# Tuning a minibinder against a Helicobacter DUF493 protein

Our target is a DUF493 domain-containing protein from Helicobacter.

Target sequence: MQTLEGKPQIDYPTQWEYRLIGSQREALLALIEEVIEHPSVIKDGQQSSGGKFVSVIVQTLVQDEAERDRIFMRFKQSSVVNLVL

Starting binder: DESAAEKALRKLFAKIKEYQKKGKKGSTSSLKKAVKDFLKKYPIEEFMKEFQLYWSQLDEYIRDLLTDIIIDFMD

Structure prediction before any mutation:
């Protein structure tokens, strides 16, 4: 039987990855610099087949669940981000 | 409702993990259909915390594949 294990237990601090999808790569990069307070790795992601969307990947240290959630919400609430993974 | 969506998410990620276990040898068409069908019914934004937890369990190449599927769905 194949099932996804239940919710993973996360031990903090940990590396975490966010993938930001939006229409403007430079705007996504600027947002990452505004929001991320710890050293990070930023990678170019994919572009949609129609060219409308791009993704940028940021990998950063998060100290606890509250910080992970705060960063997520900062990205999610920005007008330059269509989706955060 | 909430319970149905959470169950559907768990089922989707179980299928994704099964694909992951096959390595890079399986066809992506069934996985692509499953992801698109889920997204048509449940906006991914509604399940962000739980989605992130399951997402974190996946290998990088699977996260890349899923990102490609999702970004094309948005297009």
């Amino acid at each position: 039987m194949q099932t996804l294990e239940g919710k993973p237990q996360i031990d903090y601090p940990t590396q975490w990855e966010y993938r930001l999808i939006g229409s403007q790569r430079e705007a996504l990069l600027a947002l990452i610099e505004e929001v991320i307070e710890h050293p990070s790795v930023i990678k170019d992601g994919q572009q949609s087949s129609g060219g409308k969307f791009v993704s940028v990947i940021v990998q950063t240290l998060v100290q606890d669940e509250a910080e992970r959630d705060r960063i997520f919400m900062r990205f999610k609430q920005s007008s330059v981000v269509n989706l955060v993974l | 409702d909430e319970s149905a969506a959470e169950k559907a998410l768990r089922k989707l990620f179980a299928k994704i993990k099964e694909y992951q276990k096959k390595g890079k040898k399986g066809s992506t068409s069934s996985l692509k259909k499953a992801v698109k069908d889920f997204l048509k019914k449940y906006p991914i934004e509604e399940f962000m915390k739980e989605f992130q937890l399951y997402w974190s369990q996946l290998d990088e190449y699977i996260r890349d594949l899923l990102t490609d599927i999702i970004i094309d769905f948005m297009d």

All structures and binding effects here are computed, and would need confirming by experiment.

## E6F + K49Y + Q52N + D68Q

We begin with binder K49, which forms a salt bridge to target D69, and Q52, which rests on target F72. Binder D68 grazes target Q46, while E6 has no steady partner.

This mutant is expected to enhance affinity, so all its mutations carry forward as our reference, the parent. Y49 lies against target F72 and hydrogen-bonds to R68 and D69. N52 hydrogen-bonds to target W16 and the backbone of E17 and L85. Q68 bonds to the target's Q47 backbone, and F6 meets its Q2. The richer polar network probably helps, though we cannot divide the credit.

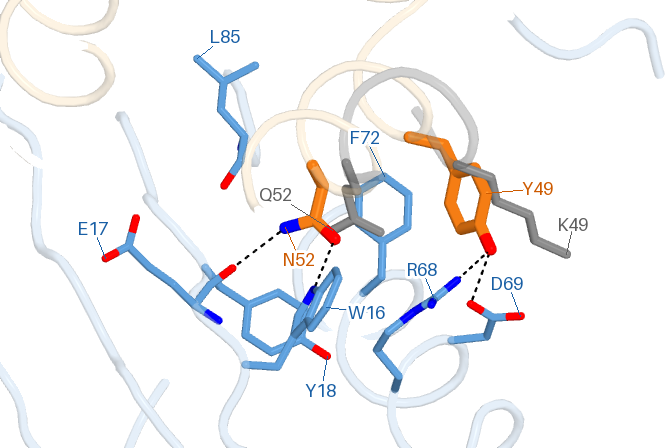
Q52N and K49Y near target W16, R68, D69 and F72, with old side chains gray, new ones orange and target residues blue. Throughout, dashed lines are the polar contacts of just the one model drawn; the text counts only contacts that most of the models share.

## E45Y + S56A + R63E + I71R

Now look at binder I71, nestled among target I21, F53 and V54. Binder R63 pairs with target E17, S56 touches target W16, and E45 touches target L83.

The mutant scores far below the parent. R71 finds hydrogen bonds but brings charge into a greasy patch, a likely cost. E63 pairs with target R19 yet sits near the negative E17. A56 keeps its contact, while Y45 only skims target K76.

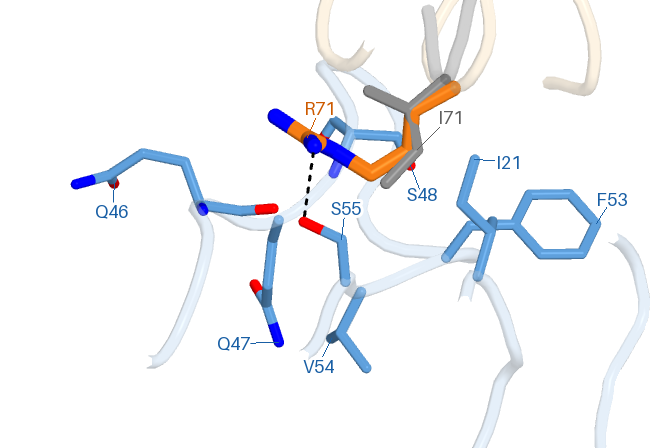
I71R beside target I21, F53, V54 and S55.

## F51L + L53W

What about exchanging hydrophobic residues? Binder F51 contacts target L85, and binder L53 lies against target K7, P8 and W16.

The pair is predicted to be deleterious. L51 turns to target L4, and W53 trades target W16 for I10. Losing the original partners may matter more than staying hydrophobic.

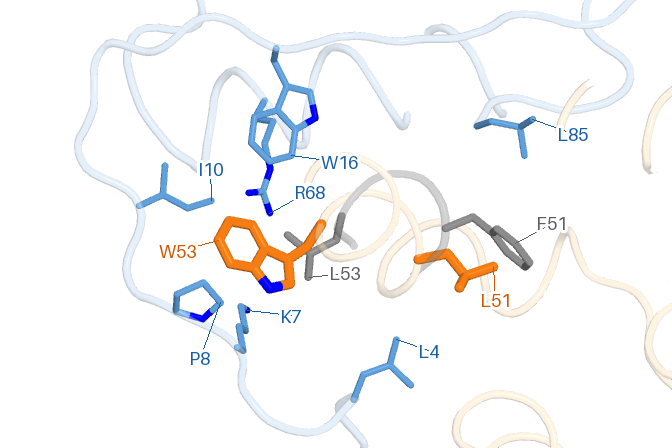
L53W and F51L near target L4, P8, I10, W16 and L85.

## Y49L + F51Y + N52D + D72E

Here we revisit binder Y49 and N52, with their hydrogen bonds around target F72, and F51, which touches target L85. Binder D72 bonds to target S49.

We expect reduced affinity. E72 keeps its bonds, but L49 and Y51 have no lasting partners. D52 abandons the asparagine's network for a salt bridge to target R68, close to the negative D69. That bridge apparently cannot repay the losses.

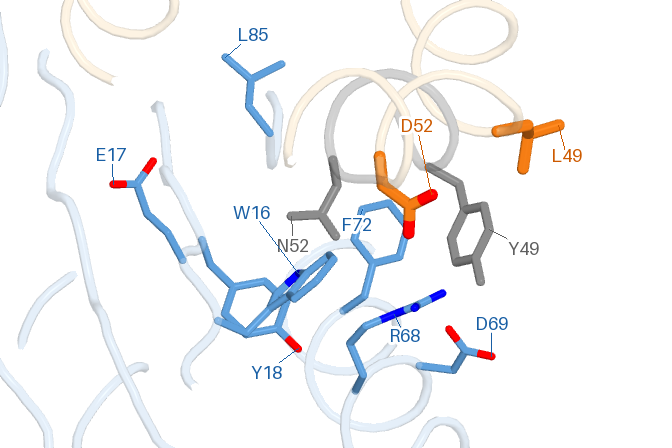
N52D and Y49L among target W16, R68, D69 and F72.

## S3E + A4F + M48Q + N52Q

Binder M48 spreads across target F72, K76, L83 and V84, and N52 bonds to target W16 and nearby backbone. Binder S3 and A4 make little or no contact.

This one scores below the parent. E3 and F4 do not engage. Q48 bonds to the target's V84 backbone but loses K76, while Q52 retains W16 without the backbone bonds. Those losses together may explain the drop.

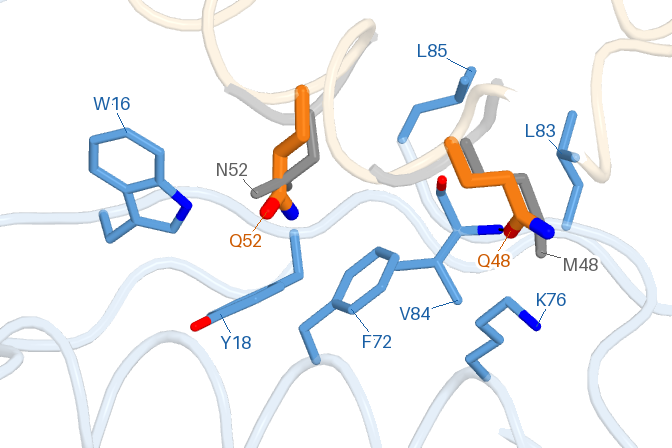
N52Q and M48Q near target W16, F72, K76, V84 and L85.

## F6I + R10Y + L53R + M74R

Next, binder L53 sits by target P8 and W16, and M74 covers target I21, F53, N82 and L83. Binder F6 touches target Q2, and R10 brushes target L4.

The combination is predicted to be deleterious. R53 pairs with target E65 but approaches the positive R68. R74 bonds to target N82 while leaving I21 and L83. I6 and Y10 offer little. Charge seems a poor substitute for hydrophobic cover here.

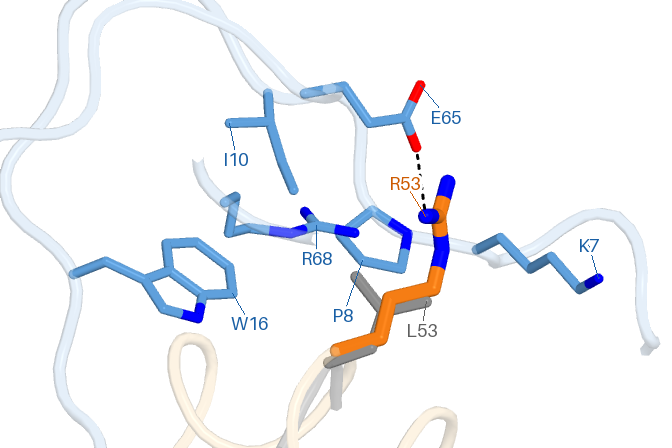
L53R near target P8, W16, E65 and R68.

## N52Q + W55F

We return to binder N52, bonded to target W16 and nearby backbone, alongside W55, which rests against target R19 and L85.

The prediction is neutral, so we keep the parent. This time Q52 holds both target W16 and the E17 backbone, and F55 preserves the tryptophan's partners. Glutamine can apparently serve when much of that network survives.

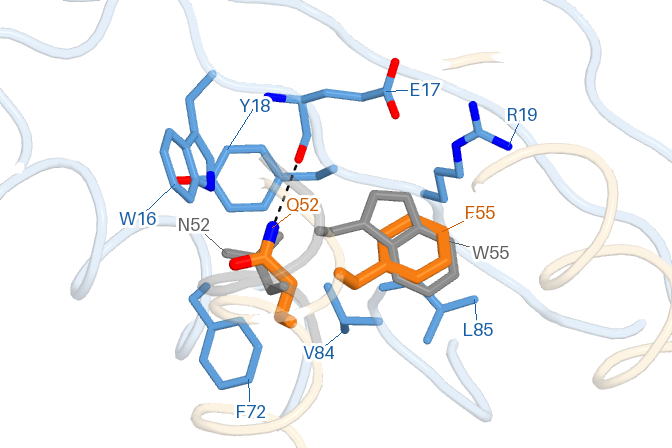
N52Q and W55F beside target W16, E17, R19 and L85.

## I44A + E45M

Binder I44 and E45, in the third helix, both touch target L83.

Changing them is expected to reduce affinity. M45 still reaches that leucine, but A44 does not. The shortened side chain is the likelier culprit, since it withdraws hydrophobic cover.

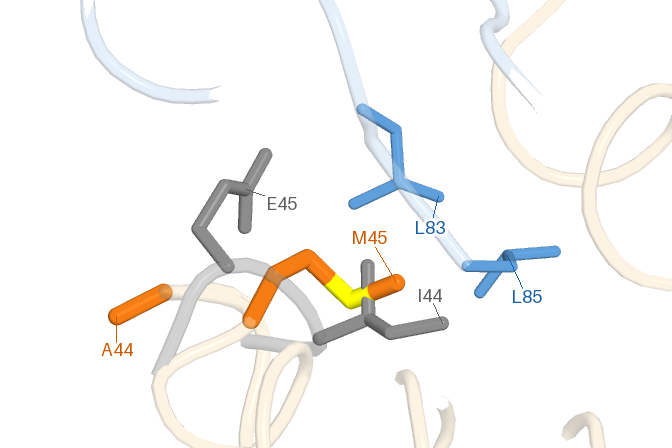
E45M and I44A near target L83 and L85.

## F6Y + F51I + R63N + M74L

Consider binder R63, with its salt bridge to target E17, and M74, on the patch around target F53. Binder F51 meets target L85, and F6 meets target Q2.

Together these mutations are predicted to be neutral, and the parent stays. I51 retains target L85, L74 retains target F53 and L83, and Y6 shifts to target T3. N63 only grazes target R19, suggesting that the arginine's bridge is dispensable in this setting.

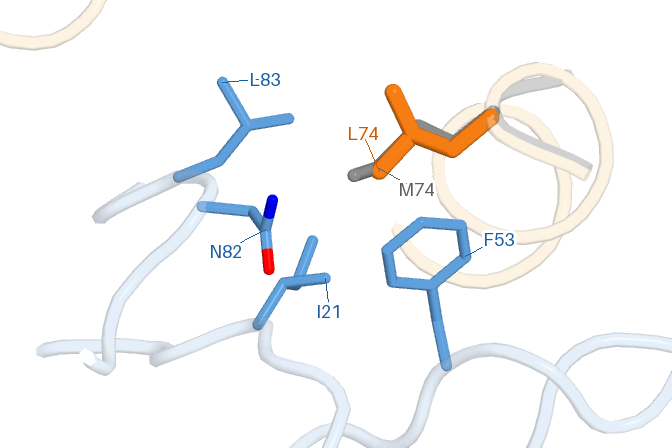
M74L beside target I21, F53, N82 and L83.

## E2D + E45Q + D64F + T67R

Target R19 receives a salt bridge from binder D64 and a hydrogen bond from binder T67. Elsewhere, binder E45 touches target L83, and E2 skims target Q2.

Here we expect sharply reduced affinity. Q45 keeps its contact and D2 has none. F64 lies against target Q46 but cannot pair with R19, while R67 places a positive charge beside that arginine. Attraction has probably become repulsion.

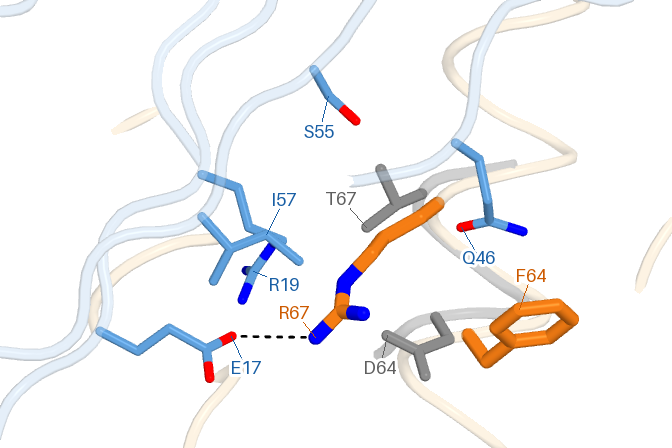
T67R and D64F around target R19, Q46 and I57.

## S3H + Y49M

Binder Y49 combines contact with target F72 and hydrogen bonds to R68 and D69. Binder S3 only brushes target Q2.

The mutant falls below the parent's score. H3 finds no partner. M49 touches target D69, F72 and M73 but lacks the hydrogen bonds, which suggests that the tyrosine hydroxyl matters.

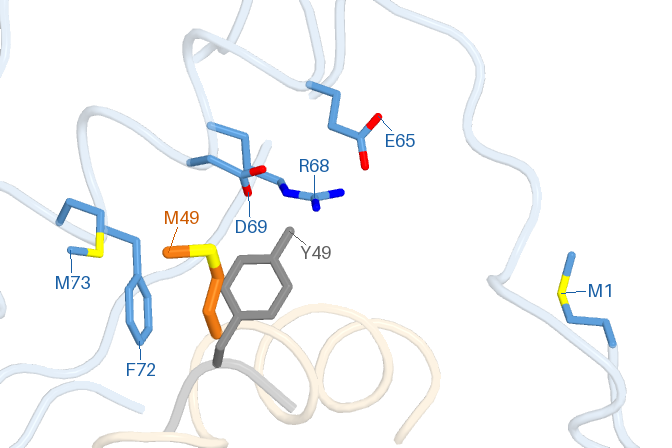
Y49M near target R68, D69, F72 and M73.

## E45K + M48Q

Binder E45 and M48 share target L83, with the methionine also reaching F72, K76 and V84.

This pair is predicted to be neutral and is not carried forward. K45 makes only glancing contact. Q48 keeps most of the methionine's partners and bonds to the target's V84 backbone, perhaps offsetting its greater polarity.

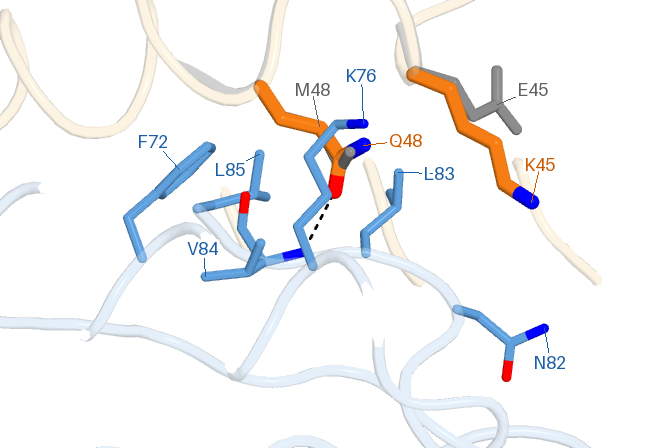
M48Q and E45K near target F72, L83 and V84.

## A4E + F6L + G26A + W55F

Binder W55 lies against target R19 and L85, and F6 touches target Q2. Binder A4 and G26 have no steady partners.

The mutant scores level with the parent, which we retain. E4, L6 and A26 stay clear of the target. F55 again preserves the tryptophan's contacts, so a smaller aromatic ring appears sufficient.

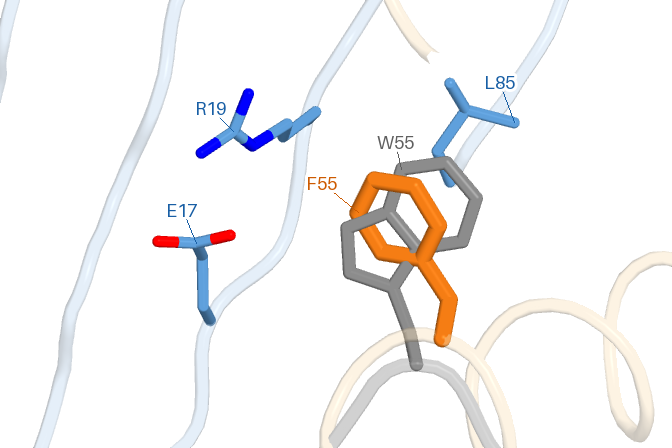
W55F beside target E17, R19 and L85.

## F13R + Y49A + Q57M + E60Q

Again we change binder Y49, the partner of target R68, D69 and F72. Binder E60 pairs with target K43, F13 touches target L4, and Q57 meets target G6 and P8.

The prediction is strongly deleterious. A49 loses the tyrosine's contacts, and Q60 loses the salt bridge. R13 and M57 still reach target L4 and P8, respectively. Removing the tyrosine probably contributes, though it is not isolated.

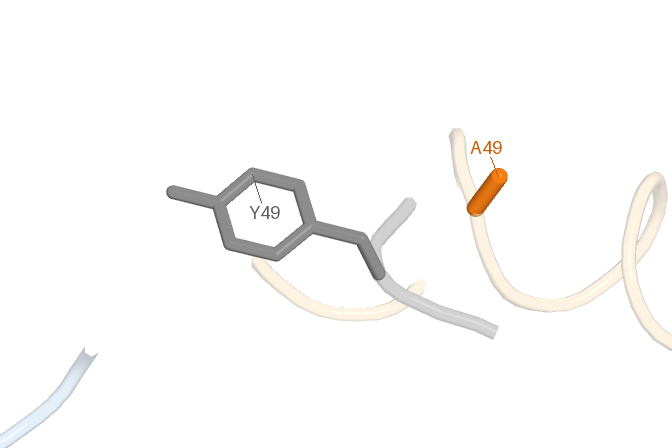
Y49A with the old binder laid onto the new pose, and no target residue close enough to draw.

## Y49K + I71A

Binder Y49 faces target D69 and F72, while I71 sits against target I21, S48, F53 and V54.

Affinity is expected to fall steeply. K49 restores the original salt bridge to target D69 but loses the bond to R68. A71 touches only target S48. Alanine is probably too small to cover I21, compounding the loss of tyrosine.

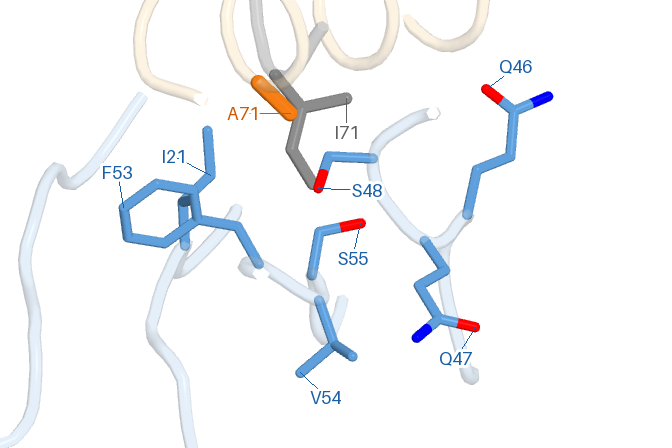
I71A near target I21, S48, F53 and V54.

## Y54F + I71V

We stay with binder I71, beside target I21 and F53. Binder Y54 bonds to the target's L4 backbone and lies along G6, K7 and P8.

This pair is predicted to be beneficial, and becomes the parent. V71 keeps target I21 and S48, while F54 has no steady contact. Binder I44 and M48 now reach target L85. A subtle resettling may help, but the contacts do not clearly explain the gain.

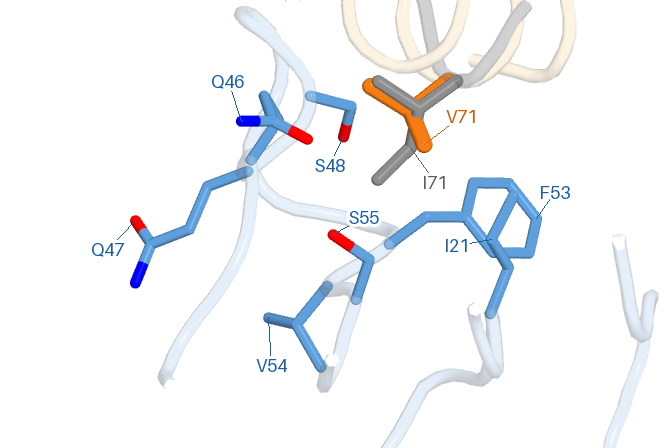
I71V beside target I21, S48 and F53.

## L9V + F54L + R63K + D64M

Binder D64 pairs with target R19 and bonds to Q46, while R63 pairs with target E17. Binder L9 touches target L4, and F54 has no regular partner.

The mutant scores below its parent. K63 keeps its bridge, V9 loses contact, and L54 skims target G6 and P8. M64 cannot pair with target R19. That is a plausible cost, even though binder E60 switches over from target K43 to take its place.

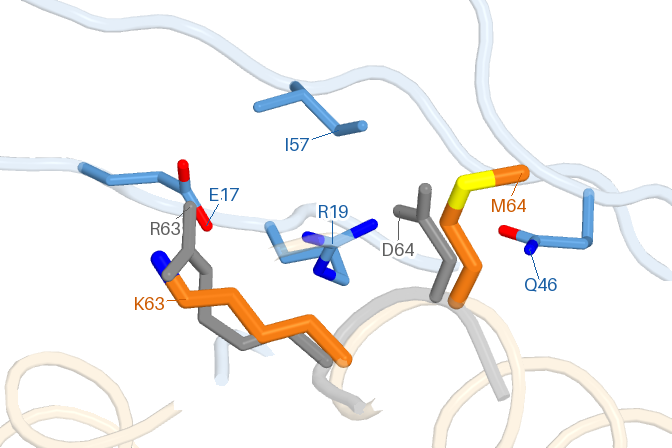
R63K and D64M near target E17, R19 and Q46.

## What this target wants

The best design carries E6F + K49Y + Q52N + Y54F + D68Q + I71V. It scores far above the start, with a confidently predicted interface.

Final binder: DESAAFKALRKLFAKIKEYQKKGKKGSTSSLKKAVKDFLKKYPIEEFMYEFNLFWSQLDEYIRDLLTQIIVDFMD

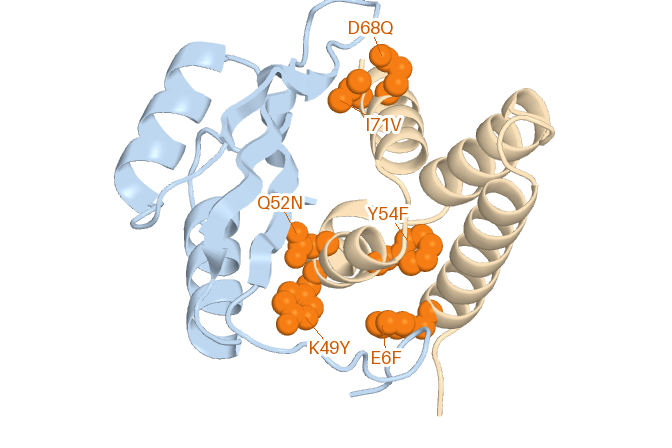
The final complex, with the target pale blue, the binder pale orange and side chains that differ from the start as orange spheres.

So what do the predictions favor? In the binder's third helix, they favor tyrosine at 49, combining contact with target F72 and hydrogen bonds to R68 and D69. Position 52 suits a neutral amide that reaches target W16 and nearby backbone. Hydrophobic residues at 44 and 51 cover target L83 and L85, leucine at 53 meets target P8 and W16, and either tryptophan or phenylalanine serves at 55.

In the fourth helix, they favor aspartate at 64 and threonine at 67 facing target R19. A modest branched side chain at 71, valine in the best design, covers target I21, and methionine or leucine at 74 covers target F53 and L83.

The predictions argue against arginine at binder 53, 67, 71 or 74, aspartate at 52, and alanine at 44, 49 or 71. Because every mutant combines mutations, these preferences remain inferences.